Designing a minibinder against a glutamine amidotransferase domain

The target was a glutamine amidotransferase type-2 domain-containing protein from Pseudomonadota, and the sequence used may be only one domain of it. The site lay along its N-terminal strand and the largely hydrophobic strands beside it, with a helix nearby. Every structure and binding outcome here was predicted by computation, and none was measured.

Target sequence: MCGIIGIVSSDQVNHQIYDGLTVLQHRGQHSAGIATCQDQRLFQKKSIGLVRDIFSSEDMQSLIGNIGIGHVRYPTAGSSGLSEAQPFM

Starting binder, 79 residues: MRKYKLTLIGEYDEKTGEERFKPRLEGLDFKSKKERKEVVEDMKDAKRIALIKSAEEEEDFDIRKALREVIRRVKKKLQ

The predicted pose of the binder on its target:
């Protein structure tokens, strides 16, 4: 399951995407990512963790652009298919 | 200065293919209901493609191309 937000605006989208991801993240605990584009230059960051832990003030200053996409991701029902820990029985 | 904001937000379940996206269009002055609907559908299509690639093969996905295509379609509709 992925939470997705995409924004195309006359203004910078970075903070708006960040805010949207924090709302979505209650479903996407494993990772988050932001990608923005300004004048054909792509800026992006993604990592494992919480949105508030991943994206620093410096990261946000670098993620410039009037178009962007953000996603949060969590394991889809992997309890049966991802049993590497398996001792929960 | 003309201000606009197009937002598509929601969830995509890669397992079932179900999607729940809510488009929001702000600060745009569409000439007709048909034009507005076309822009919304174009944005949903671009986001759907981006979501699928991000969920399955993130390293193979060119998010720049997807974002540029959304922008191109929106700008074309505003002309």
């Amino acid at each position: 399951m992925c939470g997705i937000i995409g924004i195309v605006s006359s203004d910078q989208v970075n903070h708006q995407i960040y805010d949207g991801l924090t709302v979505l993240q209650h479903r996407g605990q494993h990772s988050a990512g932001i990608a923005t584009c300004q004048d054909q230059r792509l800026f992006q960051k993604k990592s494992i963790g919480l949105v508030r832990d991943i994206f620093s003030s410096e990261d946000m200053q670098s993620l410039i652009g009037n178009i962007g996409i953000g996603h949060v991701r969590y394991p889809t029902a992997g309890s049966s298919g991802l049993s590497e820990a398996q001792p929960f029985m | 200065m003309r201000k606009y904001k197009l937002t598509l937000i929601g969830e995509y379940d890669e397992k079932t293919g179900e999607e729940r996206f809510k488009p929001r269009l702000e600060g745009l002055d569409f000439k007709s209901k048909k034009e507005r609907k076309e822009v919304v559908e174009d944005m949903k299509d671009a986001k759907r493609i981006a979501l699928i690639k991000s969920a399955e093969e993130e390293e193979d996905f060119d998010i720049r191309k997807a974002l540029r295509e959304v922008i191109r379609r929106v700008k074309k509709k505003l002309q």

In the starting model, the binder's first strand paired with the target's N-terminal strand, with backbone hydrogen bonds running from binder Tyr4 and target Ser10 to binder Tyr12 and target Cys2. The binder's first helix rested on target Ile4, Gly6 and Ile69, and its second on Ala35, Leu42 and Ile67 to Ile69. Each round made one or more substitutions in the template, meaning the best design so far, and was judged against it.

Round 1. In the prediction, Lys5 to Met, Ala50 to Leu and Glu58 to Asp together appeared neutral for binding. Lys5, in the binder's first strand, had lain against target Ile7 and Ser9 and hydrogen-bonded to Gln16. Methionine gave up that bond but touched all three residues, suggesting that an unbranched, flexible chain could stand in for lysine. Binder positions 50 and 58 went from marginal contact to none that persisted. The template was unchanged.

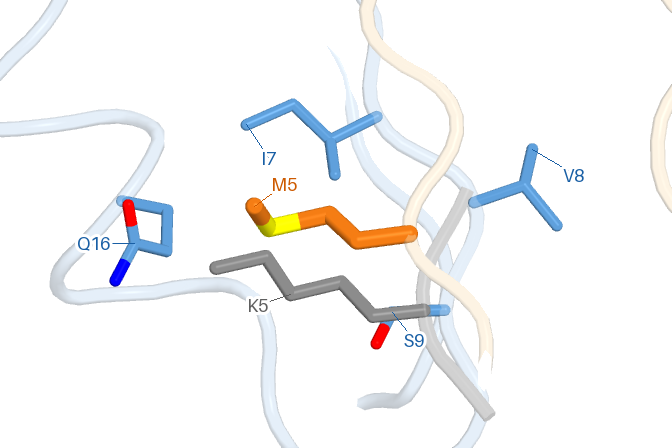
Binder Lys5 to Met beside target Ile7, Val8, Ser9 and Gln16, with the old side chain gray, the new one orange and target residues blue. Dashes in these pictures mark polar contacts in a single prediction; the description keeps to bonds found in a majority of the models.

Round 2. Compared with the template, the binder carrying Leu8 to Met showed essentially no change in predicted affinity. This strand residue bonded to target Gly6 through its backbone, which either side chain allowed. A salt bridge from binder Glu11 to target Arg27 disappeared at no evident cost. The substitution was not kept.

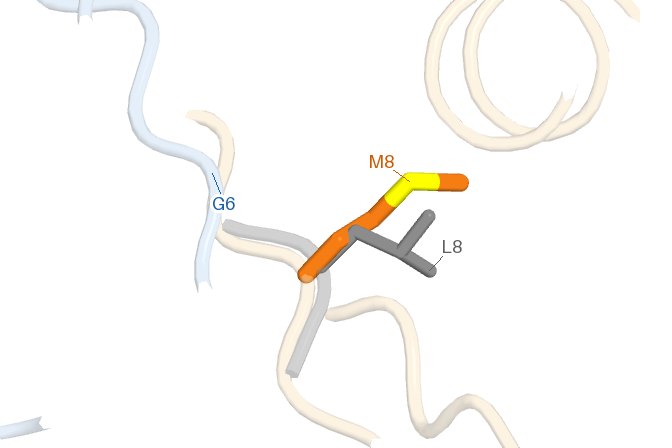
Binder Leu8 to Met near target Gly6.

Round 3. With Arg2 to Asn, Asp13 to Ile and Arg20 to Trp, predicted binding was diminished. In the binder, Arg2 had grazed target Ser10, Asp13 had rested on Met1, and Arg20, in the second strand, had made no lasting contact. The variant could not be placed reliably on the target, and those sparse earlier contacts did not explain why. It was discarded.

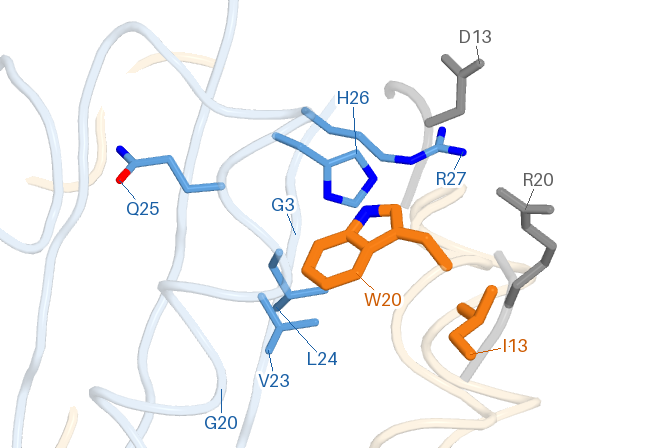
Binder Arg20 to Trp and Asp13 to Ile, overlaid on the earlier pose, with target Gly3, Gly20 and Val23 to Arg27.

Round 4. The joint effect of Leu6 to Gln, Ala55 to Leu and Leu67 to Trp was to reduce predicted engagement. Binder Leu6 had paired with target Val8, Ala55 had lain just within reach of Arg73, and Leu67, in the second helix, had sat on Ile67, Gly68 and Ile69. Tryptophan may have been too large for that surface, but no trustworthy pose emerged and no substitution could be singled out. The template stood.

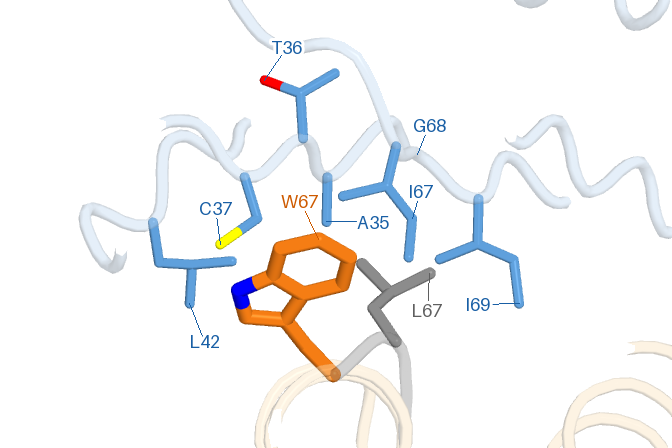
Binder Leu67 to Trp, overlaid on the earlier pose, with target Ala35 to Cys37, Leu42 and Ile67 to Ile69.

Round 5. With Lys5 to Tyr, the target was expected to be held more weakly. The model gave no dependable pose, so the new contacts were unknown. A rigid aromatic ring may have fitted poorly where lysine had reached across target Ile7 and Ser9 to Gln16. Lysine stayed.

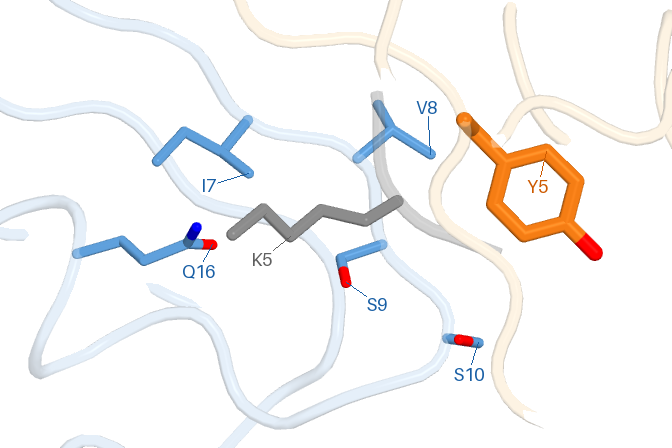
Binder Lys5 to Tyr with target Ile7 to Ser10 and Gln16.

Round 6. When the binder took on Tyr4 to Lys, Thr7 to Tyr and Leu67 to Tyr, the result was a predicted loss of binding. Binder Tyr4 had covered target Val8 to Ser10 and hydrogen-bonded there, Thr7 had brushed Ile5 to Ile7, and Leu67 had rested on Ile67 to Ile69. Removing one ring or crowding in the others could have been responsible, but the pose was too uncertain to tell. None was retained.

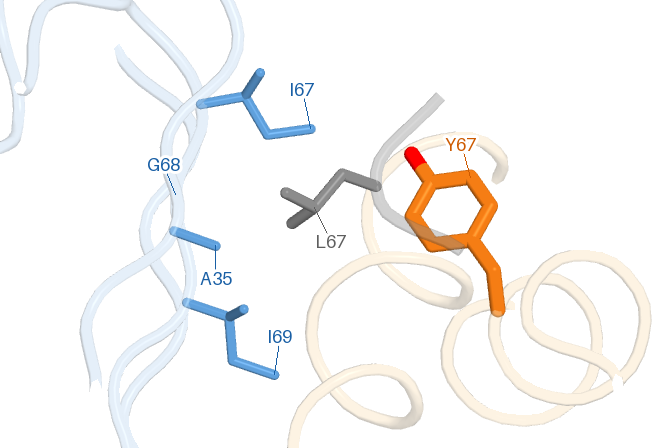
Binder Leu67 to Tyr, overlaid on the earlier pose, with target Ala35 and Ile67 to Ile69.

Round 7. By the model, Lys5 to Gln, Glu58 to Leu and Leu67 to Met appeared to leave binding about the same. Glutamine reproduced lysine's packing and its hydrogen bond to target Gln16, so a positive charge seemed unnecessary there. Binder Met67, hydrophobic and close to leucine in size, still reached target Ile67 and Ile69, while Leu58 made no stable contact. The template remained.

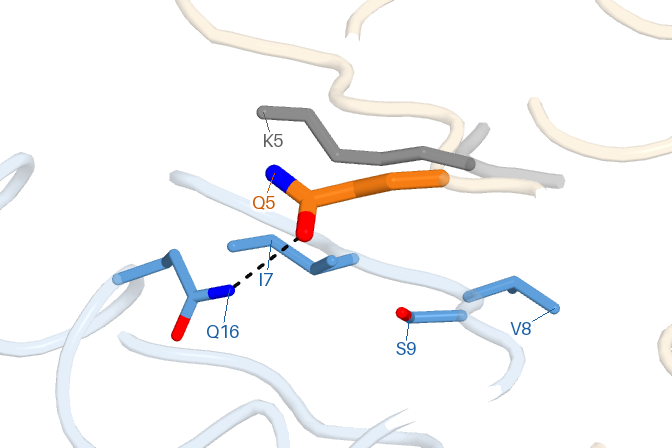
Binder Lys5 to Gln beside target Ile7, Val8, Ser9 and Gln16.

Round 8. Relative to the template, the binder carrying Lys22 to Arg, Lys47 to Ser and Glu58 to Pro showed a large gain in predicted affinity. Lys47, in the first helix, had lain on target Gly6 and Ile69, whereas serine only skimmed Ile4. Binder Met43 now reached target Gly6, Leu51 reached Gly3 and Glu11 reached Leu24, although binder Asp13, Phe21 and Ile63 lost contacts. Removing a long, charged chain may have let the helix settle onto a nonpolar surface. Pro58, only just touching target Arg73, may have stiffened its loop, and position 22 stayed clear of the target. The credit could not be divided, and all three entered the template.

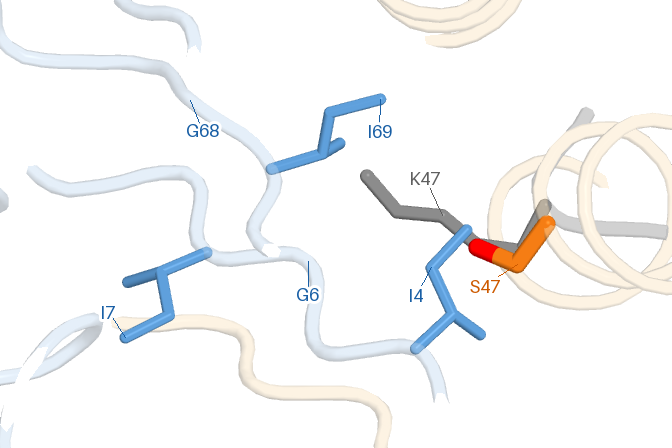
Binder Lys47 to Ser with target Ile4, Gly6, Ile7, Gly68 and Ile69.

Round 9. With Leu51 to Ala, predicted binding was sharply diminished. From the first helix, leucine had spanned target Cys2, Gly3 and Ile4, but alanine reached only Ile4, and binder Ser54 stopped packing against His71. Because glycine has no side chain, this stretch probably needed hydrophobic bulk from the binder to fill it. Leucine was retained.

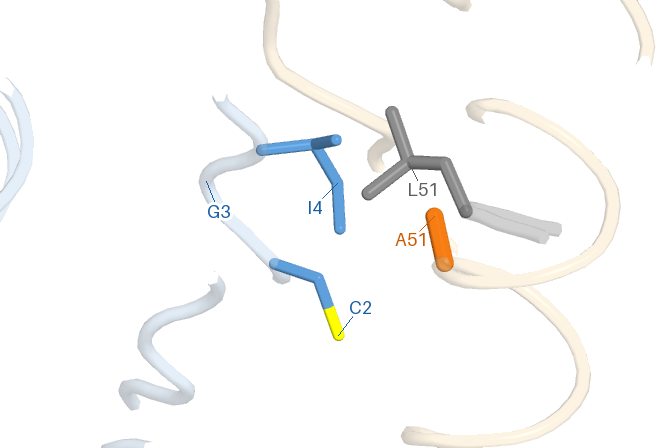
Binder Leu51 to Ala against target Cys2, Gly3 and Ile4.

Round 10. The predicted effect of Ser54 to Thr was a large reduction in engagement. Serine, one helical turn beyond binder Leu51, had both nestled against target His71 and hydrogen-bonded to it. Threonine did neither and touched Cys2 instead, as though its extra methyl group had forced the hydroxyl out of position. A new salt bridge from binder Glu14 to target Arg73 did not compensate, and serine stayed.

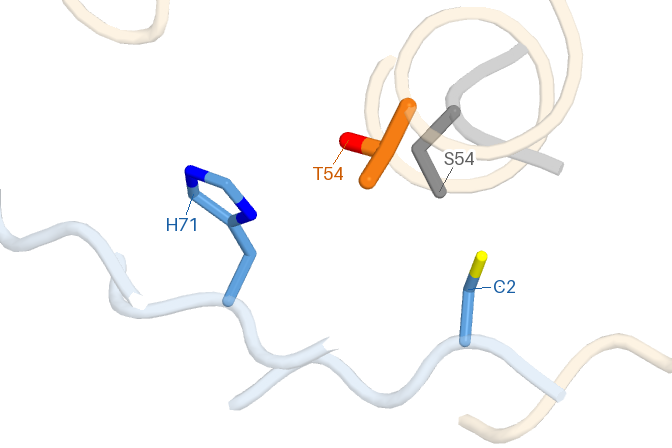
Binder Ser54 to Thr with target Cys2 and His71.

Round 11. With Ser54 to Asn, the target was expected to be held less tightly. Asparagine preserved the hydrogen bond to target His71 and added a backbone bond to Arg73, but lost serine's close packing on the histidine. The penalty was smaller than threonine's, suggesting that both the bond and a compact fit mattered. The template kept serine.

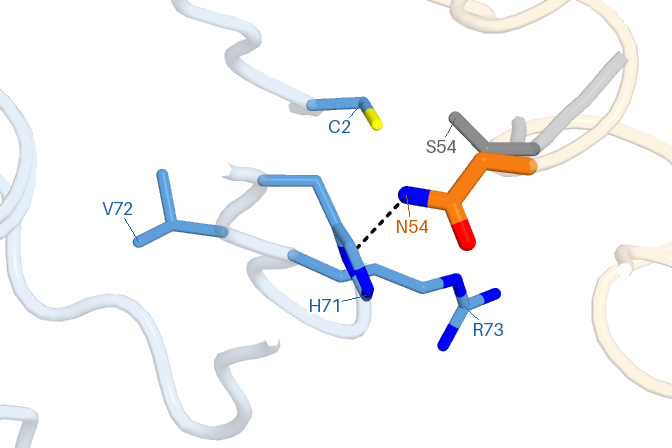
Binder Ser54 to Asn with target Cys2, His71, Val72 and Arg73.

Round 12. When the binder took on Ala55 to Lys, the result was a large predicted loss of binding. Alanine, in the first helix, had fitted against target Cys2, while lysine lost that contact and only approached Arg73. A long, positive chain probably suited neither the tight space nor the neighbouring arginine. Leucine here had also been part of a weaker prediction in round 4. Alanine remained.

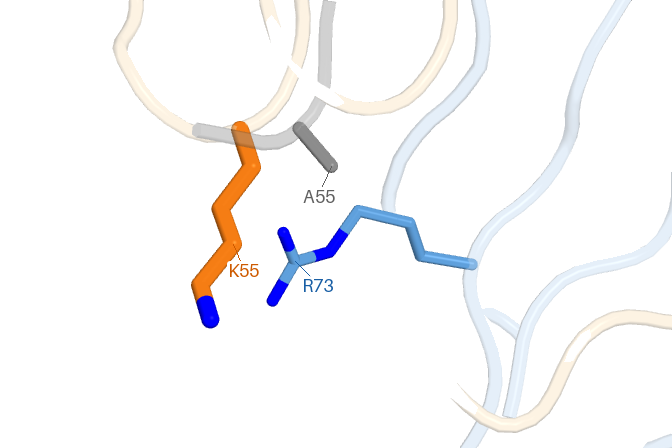
Binder Ala55 to Lys near target Arg73, with the old binder overlaid on the new pose.

Round 13. In the prediction, Leu8 to Ser, Glu14 to Asn and Leu67 to Asn appeared to compromise binding. Binder Leu67 had by now covered target Ala35, Thr36, Leu42 and Ile67 to Ile69. Asparagine contacted only Ala35, hydrogen-bonding to its backbone. Binder Ser8 still paired with target Gly6, and position 14 made only glancing contact before and after. Lost hydrophobic packing at position 67 was a plausible cause, though it was not tested alone. The set was dropped.

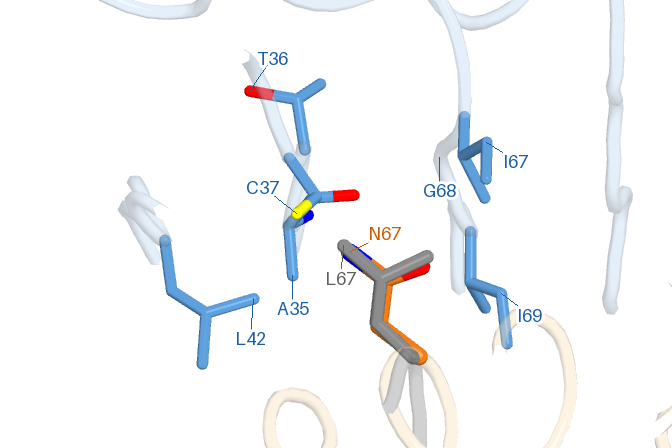
Binder Leu67 to Asn with target Ala35 to Cys37, Leu42 and Ile67 to Ile69.

Round 14. Compared with the template, the binder carrying Val70 to Phe showed a gain in predicted affinity. From the second helix, valine had scarcely reached target Ile67 and Ile69. Phenylalanine lay against both and extended to Gly6 and Val8, while binder Met43 lost its contacts with Gly6 to Val8. The ring seemed to fill the space over these neighbouring strands more effectively. Phe70 joined the template.

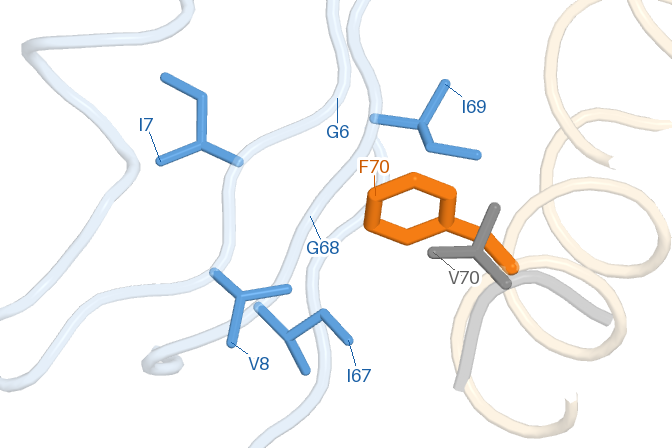
Binder Val70 to Phe with target Gly6 to Val8 and Ile67 to Ile69.

Round 15. With Leu8 to Glu, Glu14 to Lys and Arg22 to Lys, predicted binding was greatly diminished. Binder Glu8 kept the backbone bond to target Gly6 but brought a charge beside a nonpolar strand. Lys14 lost the hydrogen bond that glutamate had made to target Thr76, and Lys22 lost arginine's faint touch on Leu24. Any of these might have contributed, and none was kept.

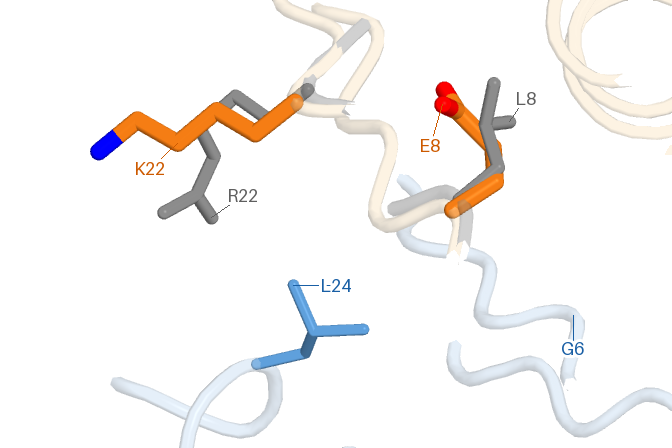
Binder Leu8 to Glu and Arg22 to Lys with target Gly6 and Leu24.

Round 16. The effect of Phe61 to Thr was a steep fall in predicted engagement. Phenylalanine, in the loop between the binder's helices, had leaned on target His71, whereas threonine merely brushed Lys46. Binder Ser54 also lost its packing on His71, Leu51 on Gly3 and Glu11 on Leu24. The ring therefore seemed to brace the surrounding interface as well as cover the histidine, and it stayed.

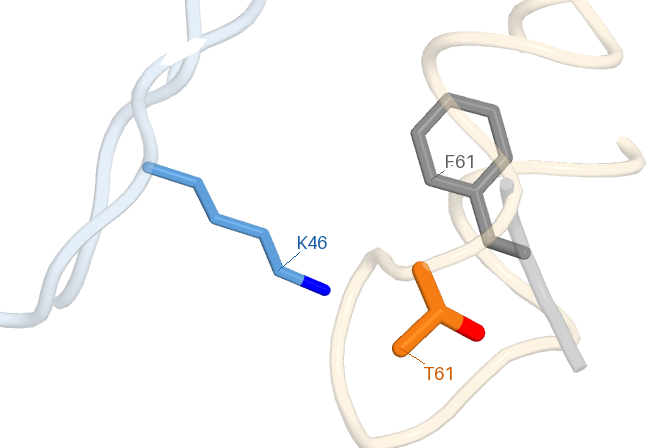
Binder Phe61 to Thr near target Lys46, with the old binder overlaid on the new pose.

Round 17. With Leu8 to Met, the target was expected to be held more tightly. The backbone bond to target Gly6 was unchanged, and packing on Val8 passed from binder Phe70 to Leu6. These small shifts did not clearly explain the gain. Since the same substitution had been neutral in round 2, its value apparently depended on the changes adopted in between. Met8 entered the template.

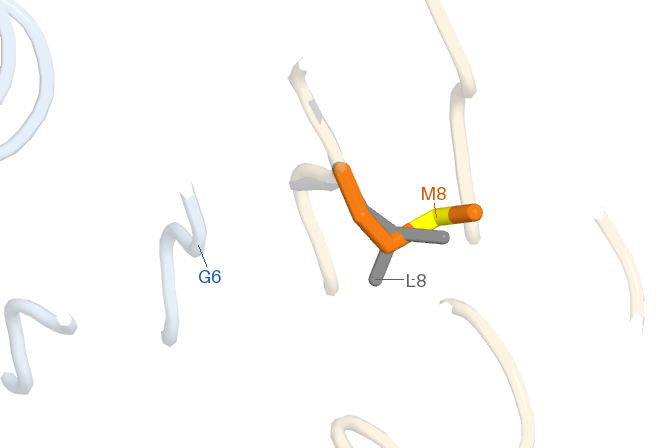
Binder Leu8 to Met beside target Gly6.

Round 18. When the binder took on Ile71 to Phe, the result was a predicted loss of binding. Isoleucine, in the second helix, had touched target Cys37 and Ile67, but phenylalanine kept only Ile67. Binder Leu67 shifted from target Ile69 toward Cys37, and Leu6 lost its packing on Val8. Unlike at position 70, a ring here seemed to disturb an already snug fit. Isoleucine was retained.

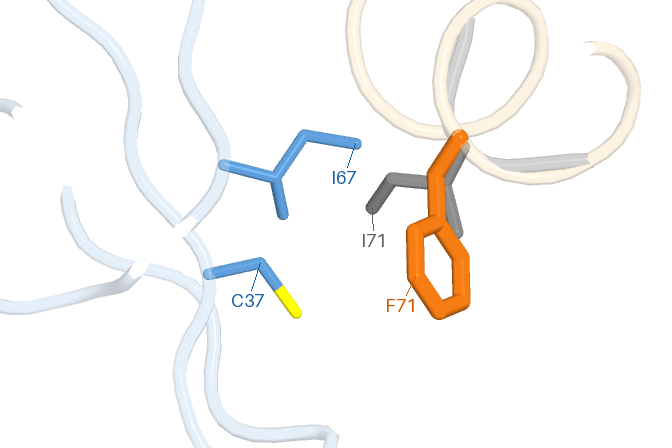
Binder Ile71 to Phe with target Cys37 and Ile67.

Round 19. By the model, Lys5 to Leu appeared neutral for binding. Leucine lost the hydrogen bond to target Gln16 and only lightly touched that residue and Ile7 to Ser9. Lysine's contacts thus seemed dispensable, in keeping with the variants carrying methionine or glutamine. The template was left as it was.

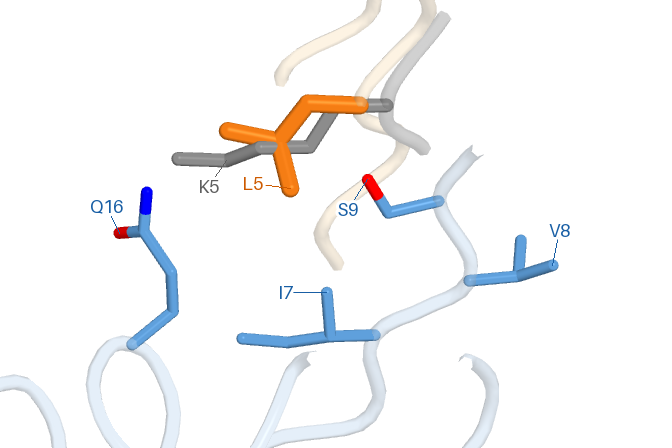
Binder Lys5 to Leu beside target Ile7, Val8, Ser9 and Gln16.

The best design overall came from round 17 and carried Leu8 to Met, Lys22 to Arg, Lys47 to Ser, Glu58 to Pro and Val70 to Phe. It was predicted to bind far better than the starting design, with a confidently modelled interface.

Final binder: MRKYKLTMIGEYDEKTGEERFRPRLEGLDFKSKKERKEVVEDMKDASRIALIKSAEEPEDFDIRKALREFIRRVKKKLQ

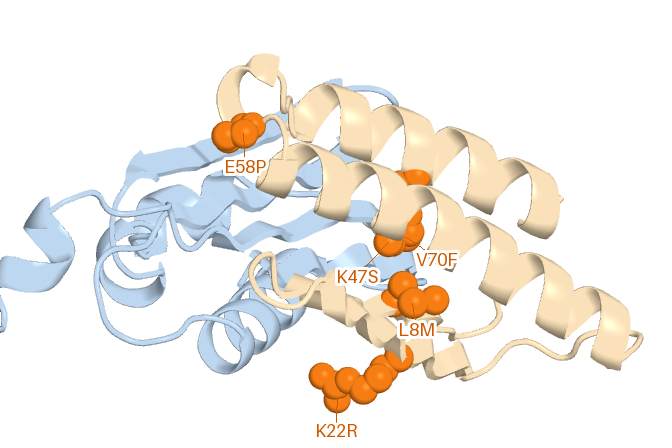
The final complex, with the target pale blue, the binder pale orange and side chains that differed from the start as orange spheres.

Overall, the predictions favored a binder strand, Tyr4 to Tyr12, paired with target Cys2 to Ser10 and backed by two closely fitted helices. Around target Cys2 to Ile4 and His71, they favored hydrophobic leucine at binder position 51, a compact hydrogen-bonding serine at 54, a small alanine at 55 and an aromatic ring at 61. Over target Ala35, Cys37, Leu42 and Ile67 to Ile69, they favored aliphatic chains at 63, 67 and 71, with phenylalanine at 70 reaching toward Gly6. Methionine was preferred at 8 once the other substitutions were in place. Ser47, Pro58 and Arg22 were supported only as a group.

The predictions argued against shrinking binder positions 51 or 61, enlarging 54 or 55, and placing an aromatic ring at 5 or 71, although position 5 accepted several other side chains. With less certainty, because these were tested only in combination, they also disfavored polar or charged residues at 8 and aromatic or small polar residues at 67.